The binder covered a stretch of an ABC transporter ATP-binding protein from Rothia where a largely polar loop met neighbouring helices. This surface offered acidic side chains and exposed backbone, several arginines, and patches of aromatic and aliphatic residues to lean against. The binder, a helical miniprotein of 71 residues, engaged it mainly through its first helix.

Target sequence: MLVVRDIWASGRHNPLFGPTSFEVEPGEVLIIQADSQLERTALSLTLTGRMKPSGGSVTFEDPETEQEKKVSMKLLRKRSELIDSPNVNEPENHMRVRDYVSEMLSYTMGSLRRPRSAKWLAEHDLADLDNLWNEQLTGDQNIRLMSALACSYTHADVLVFDTPSRHLNHTEFWLPYLRRLAEDPDHPRIVIAVVPHISSKWHGKRAVVGDAHQDTSLSAKSQTGILETVDETVEERAS

Starting binder sequence: MSDEEKEELIEIMIELFKKYMKARKKFIKALKNGDDSDDLEKLQFEYLISRHEFYSFFDNNPDLIKFVFPL

Every structure and every effect on binding described here was predicted by computation, not measured. A script chose the changes and applied them to the best design so far, called the parent.

The first design, G34W+F69M, scored about level with the starting binder. Gly34, in a binder loop, had only grazed the target's Arg77, whereas tryptophan lay against the target's Lys52 and Arg77 and made a backbone hydrogen bond to the latter. In the binder's tail, Phe69 had rested on the target's His94 and Trp133, and methionine moved to the target's Met95. With other contacts also coming and going, gains and losses may have cancelled. Neither change was kept.

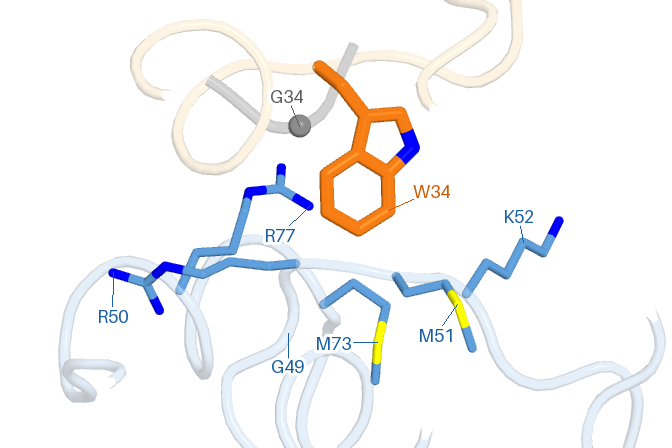
G34W near the target's Lys52, Met73 and Arg77, with the old side chain in gray, the new one in orange and target residues in blue. Dashes in these pictures mark polar contacts in a single prediction; the description keeps to bonds found in a majority of the models.

For R24H+K32H, the predicted effect was strongly negative. From the binder's first helix, Arg24 had formed salt bridges with the target's Glu92 and Glu103 and hydrogen bonds to the backbone of its Asn89 and Glu90. Histidine reached only Glu92. Further along the helix, Lys32 gave up its salt bridge with the target's Glu81 for a histidine hydrogen bond and some packing, and the whole binder shifted. Histidine is short and mostly neutral, so it probably could not replace a long cation, though the damage could not be divided between the changes.

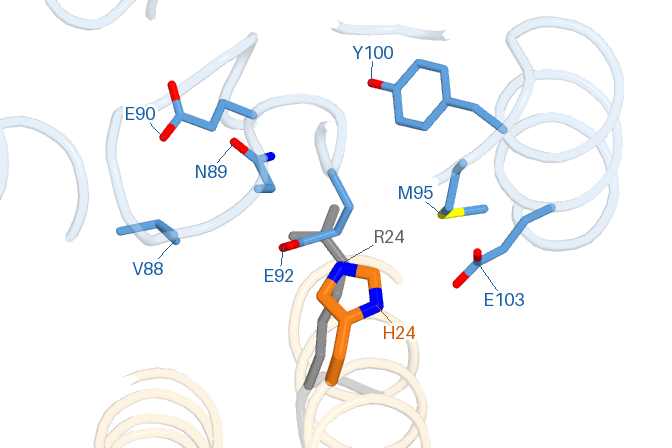
R24H among the target's Asn89, Glu90, Glu92 and Glu103.

With N33K+L71N, the modelled interface improved, and this design became the parent. At the end of the first helix, Lys33 made a backbone hydrogen bond to the target's Arg77, which asparagine had hardly reached. At the binder's C-terminus, Leu71 had brushed the target's Trp133, and Asn71 brushed its Arg96 instead. A polar residue may have suited this loosely engaged end, but either change could have supplied the gain.

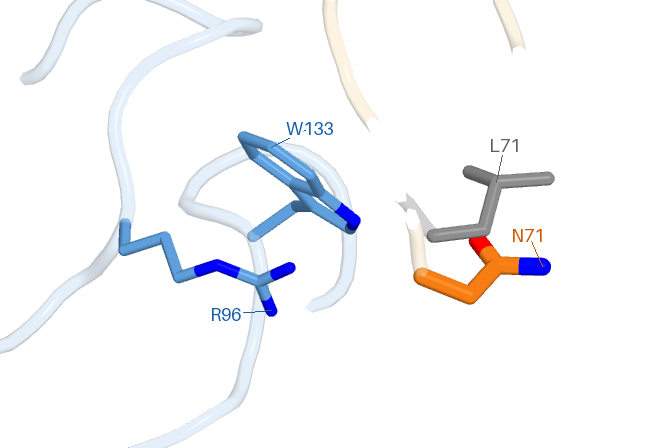
L71N beside the target's Arg96 and Trp133.

N71W scored below the new parent. In place of asparagine's slight contact, the terminal indole spread across the target's Trp133, Glu135 and Gln136. Elsewhere, the binder's Phe54 came against the target's His94, while the binder's Tyr55 lost its hydrogen bond to that histidine. The extra packing apparently did not repay the rearrangement, and Asn71 stayed.

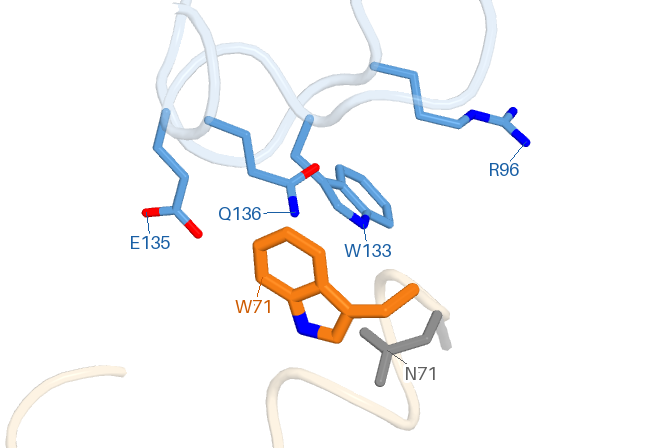
N71W with the target's Arg96, Trp133, Glu135 and Gln136.

R24M made the modelled interface deteriorate sharply. The binder could no longer be placed reliably, so there were no new contacts to read. Methionine keeps much of arginine's length but can neither pair with the target's glutamates nor donate side-chain hydrogen bonds to its backbone. Because this change came alone, it pointed directly to a need for the charged head of Arg24.

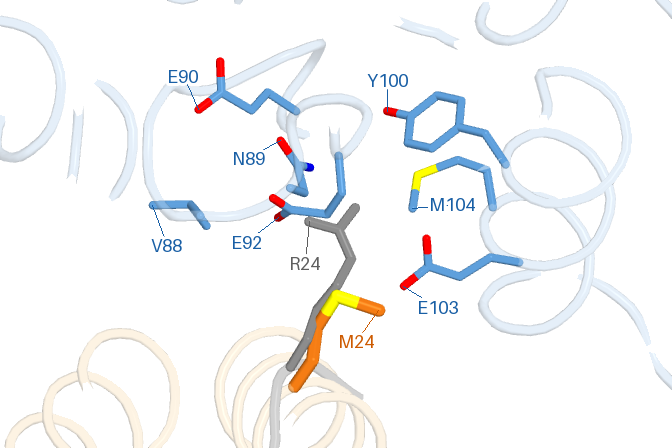
R24M laid onto the parent's pose, near the target's Glu90, Glu92 and Glu103.

K32E+H52K scored far below the parent and gave no dependable binding arrangement. The binder's Lys32 had paired with the target's Glu81, despite lying near the target's like-charged Arg50, while His52 on the binder's second helix had no stable partner. Putting a carboxylate opposite Glu81 was the likelier cause, although that change was not tested alone.

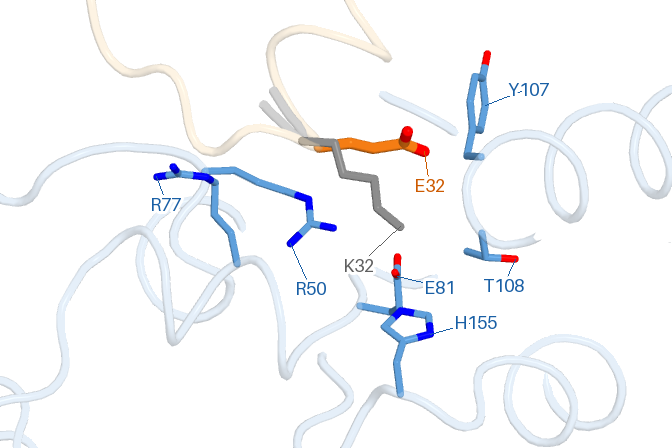
K32E laid onto the parent's pose, near the target's Arg50, Arg77 and Glu81.

The predicted effect of R24N+F45W was heavily negative, and the binder's position was again uncertain. Asparagine can form hydrogen bonds, but it is uncharged and was probably too short to span the target's loop backbone and Glu103 as arginine had. Phe45, on the binder's second helix, had made no lasting target contact. Losing Arg24 could have been enough, though a cost from the larger ring could not be excluded.

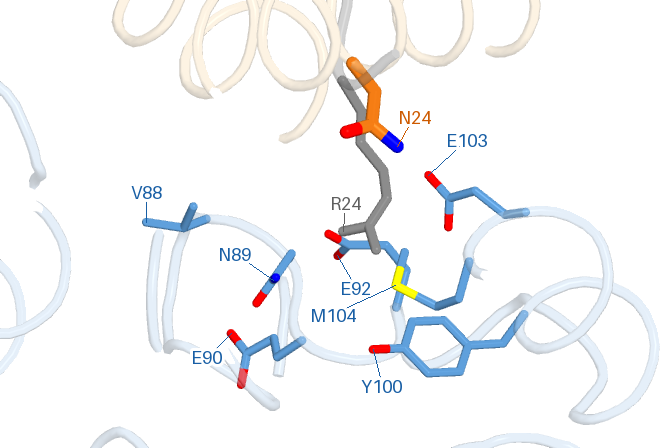
R24N laid onto the parent's pose, with the target's Asn89, Glu90, Glu92 and Glu103.

L31I scored below the parent. Leu31, late in the binder's first helix, had fitted against the target's Leu45 and Arg50, and isoleucine retained only Arg50. These side chains are equal in size and similarly hydrophobic, so shape probably mattered: isoleucine branches next to the backbone, while leucine carries its bulk further out.

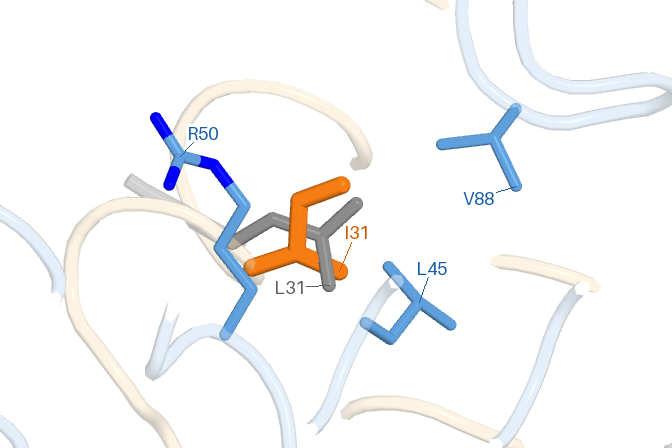
L31I facing the target's Leu45, Arg50 and Val88.

Under K29M, the modelled interface deteriorated. Lysine and methionine both lay against the target's Tyr107 from the first helix, so the local contact did not explain the result. Further away, some packing was gained, but the binder's Asp38 lost a salt bridge with the target's Arg12, and the binder's Tyr55 lost its hydrogen bond to the target's His94. Those polar losses may have been responsible.

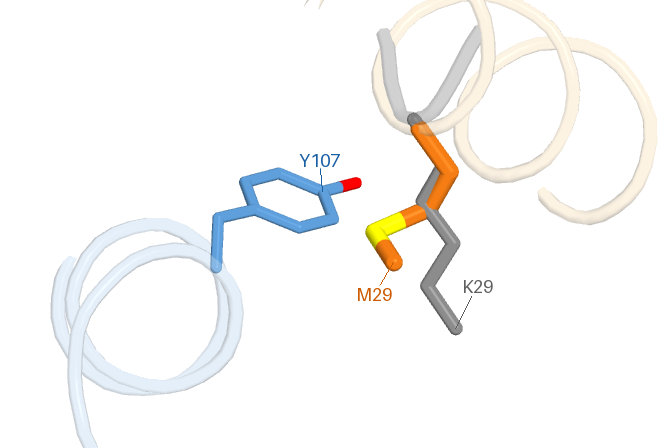
K29M next to the target's Tyr107.

F17M left the prediction essentially unchanged and was not carried forward. The ring of Phe17, on the first helix, had touched the target's His94 in the parent. Methionine found no consistent partner, while the binder's Phe69 picked up the target's Met95. The phenylalanine contact at position 17 therefore seemed modest or easily compensated.

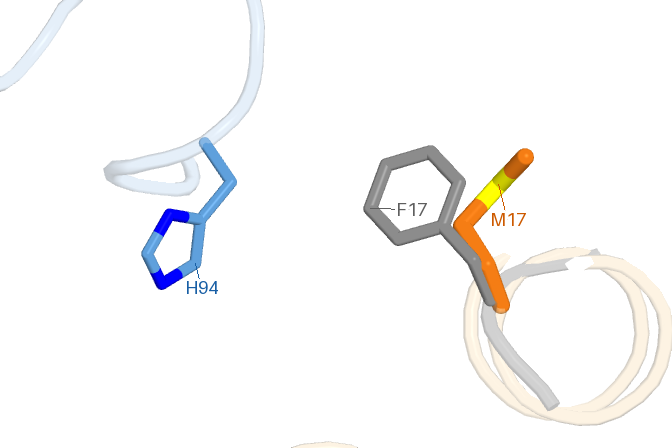
F17M near the target's His94.

R24K+D38N had a large negative predicted effect. The binder's Lys24 preserved the salt bridges with the target's Glu92 and Glu103, but not arginine's packing or its hydrogen bonds to the loop backbone. On the second helix, Asn38 exchanged a salt bridge with the target's Arg12 for packing and a hydrogen bond to that residue's backbone. The binder shifted, and its first helix lost contacts with the target's Leu45, Asn89 and Tyr107. Charge alone appeared insufficient at position 24, with the caveat that D38N may have shared the blame.

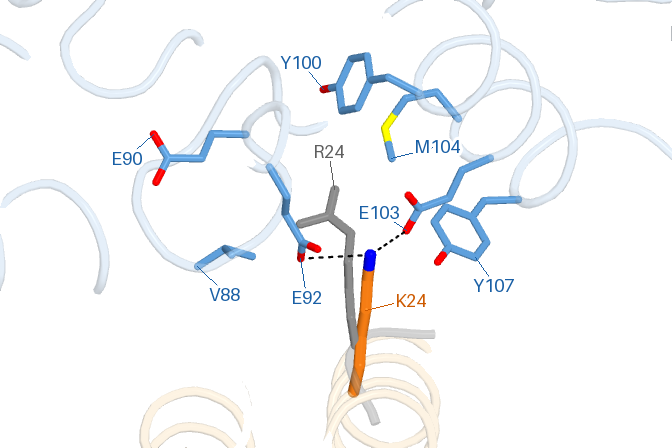
R24K among the target's Glu90, Glu92, Glu103 and Tyr107.

P70F scored below the parent. Pro70, in the binder's tail, had made a backbone hydrogen bond to the target's Arg96, and phenylalanine instead settled on the target's His94 and Trp133. As with N71W, the binder's Phe54 moved against His94 and its Tyr55 lost the hydrogen bond there. An added aromatic at the end of the chain again seemed to disturb more than it contributed.

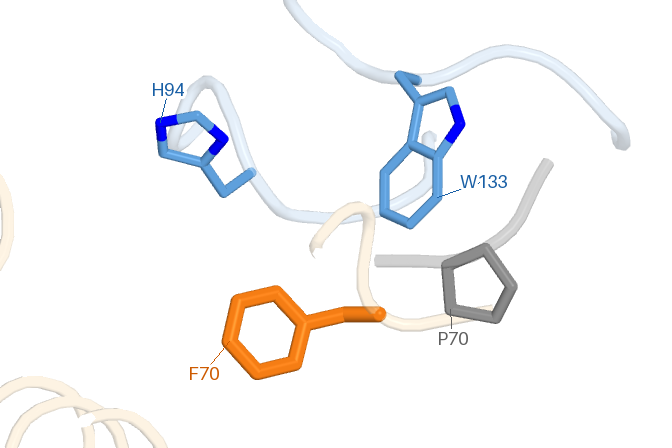
P70F by the target's His94 and Trp133, with the parent laid onto the new pose.

The predicted effect of F54Y was positive, making this design the parent. Phe54, on the second helix, had held no steady contact in the previous parent. Tyrosine both packed against the target's His94 and hydrogen-bonded to it, while the binder's Tyr55 gave up its own bond to that residue. Only a hydroxyl had been added, which suggested that His94 was well served by a ring and a polar partner in the same side chain.

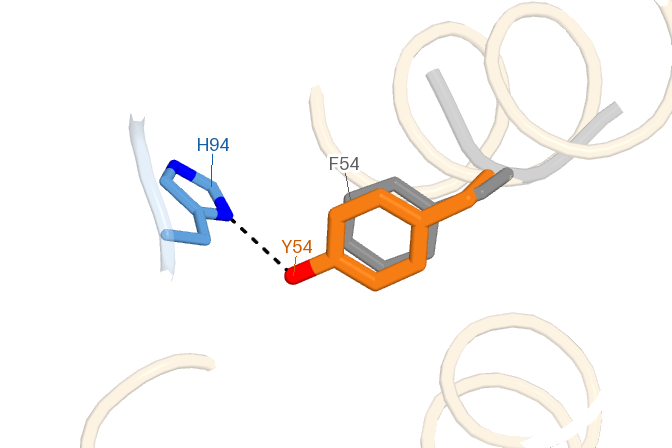
F54Y alongside the target's His94.

I49D+H52R scored about the same as the parent, which was retained. Neither of these second-helix positions engaged the target consistently before or after the changes, which probably explained why new charges there mattered so little.

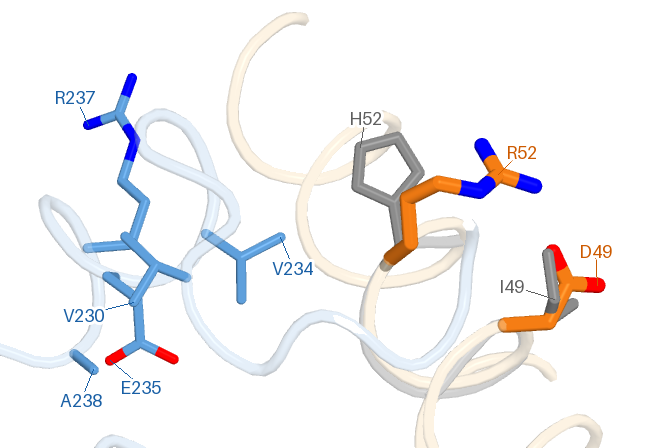
I49D+H52R with the target's Val230, Val234, Glu235 and Arg237.

For F69A, the predicted effect was neutral. Removing the ring from the binder's tail gave up packing on the target's His94 and Trp133 and left only a glancing contact with Trp133. Together with the earlier design containing methionine here, this suggested that the ring contributed little despite sitting at the interface. The parent kept Phe69.

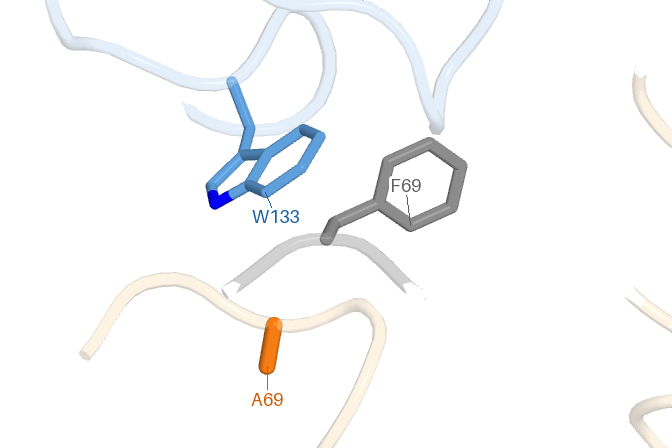
F69A near the target's Trp133, with the parent laid onto the new pose.

F17W+F58Y scored above the parent and replaced it. Where the binder's Phe17 had reached only the target's His94, the broader indole covered Glu92, His94 and Met95. On the second helix, Tyr58 rested on His94 much as phenylalanine had, and Gln44 gained packing on the target's Ile226 and Val230 and a hydrogen bond to the Ile226 backbone. The binder's Arg24 released the target's Asn89 and Glu92 but held Glu103 and the Glu90 backbone. Trp17 was the more visible contributor, although neither change was tried alone.

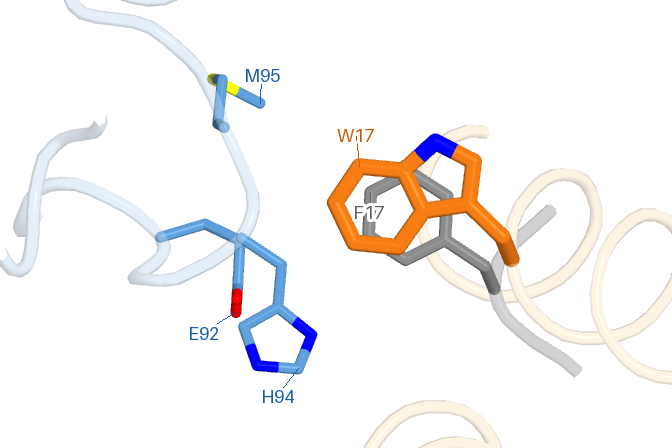
F17W against the target's Glu92, His94 and Met95.

The modelled interface deteriorated with K25R+Y54A. On the first helix, Lys25 had lain against the target's Tyr107, whereas arginine only skimmed that residue and the target's Glu103. Alanine at binder position 54 removed the packing and hydrogen bond to the target's His94. That loss agreed with the earlier benefit of F54Y, though the looser contact at position 25 may also have counted.

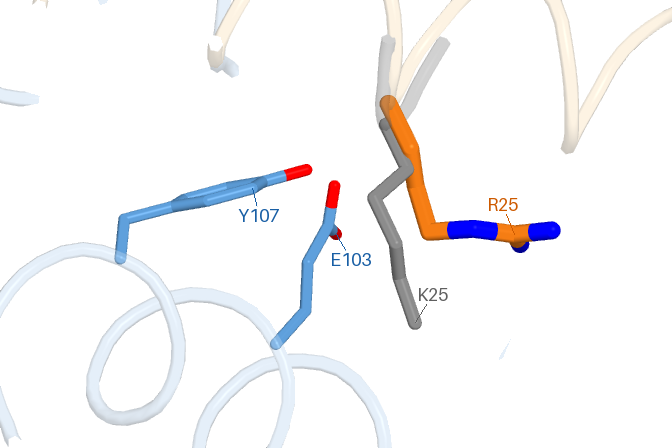
K25R beside the target's Glu103 and Tyr107.

I28L+L40F scored on a par with the parent and was not adopted. Leucine at binder position 28 kept the target's Asn89 and Tyr107 and traded its Val88 for Glu103. On the second helix, Leu40 had scarcely met the target's Arg50, and phenylalanine found no regular partner. The binder's Leu31 lost the target's Leu45 but gained Val88 and a backbone hydrogen bond to Arg50. The packing here seemed able to rearrange, so the lost Leu45 contact was probably only part of the story for L31I.

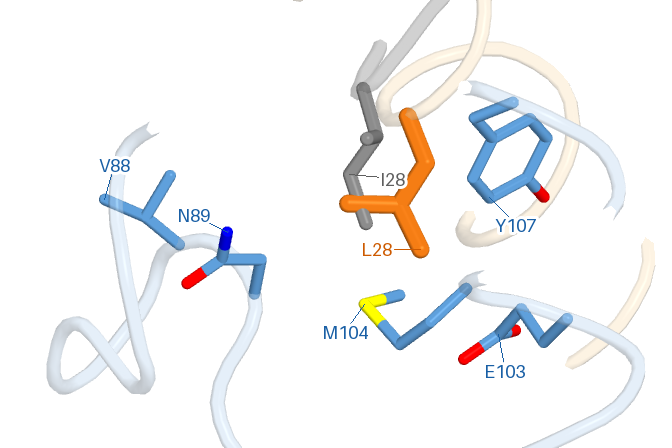
I28L among the target's Val88, Asn89, Glu103 and Tyr107.

The best design overall carried F17W+N33K+F54Y+F58Y+L71N. It scored far above the starting binder, and its interface was predicted with confidence.

Final binder sequence: MSDEEKEELIEIMIELWKKYMKARKKFIKALKKGDDSDDLEKLQFEYLISRHEYYSFYDNNPDLIKFVFPN

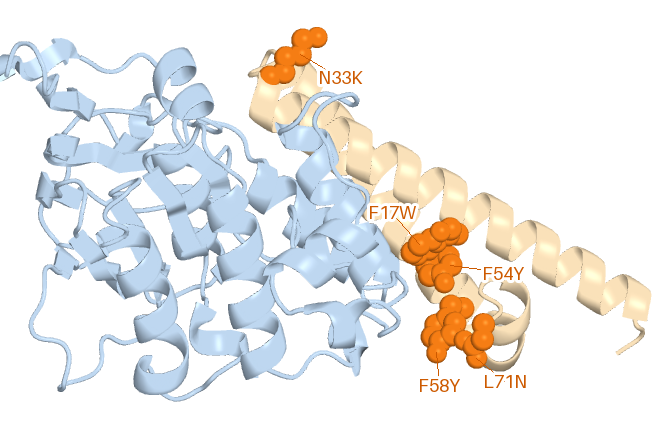
The whole final complex, with the target in pale blue, the binder in pale orange and the side chains that differ from the start as orange spheres.

Above all, the predictions favored arginine at binder position 24, pairing with the target's Glu103 while hydrogen-bonding to the loop backbone at Glu90. Every design that replaced it fell far below its parent, even the one with lysine. Along the same helix, they favored Lys32 opposite the target's Glu81, on the evidence of paired changes, along with Leu31 against the target's Leu45 and Arg50 and Lys29 at its Tyr107. Either isoleucine or leucine appeared acceptable at position 28.

Around the target's His94, the predictions favored aromatic side chains from the binder's helices: most clearly a hydrogen-bonding tyrosine at 54, and Trp17 and Tyr58 as a pair. The binder's Lys33 and Asn71 were likewise favored together, while positions 49, 52 and 69 tolerated quite different residues in the neutral designs. The changes to avoid were those that removed the guanidinium at 24, neutralized or reversed the charge at 32, or put bulky aromatics at 70 or 71, where new packing came with weaker predicted binding.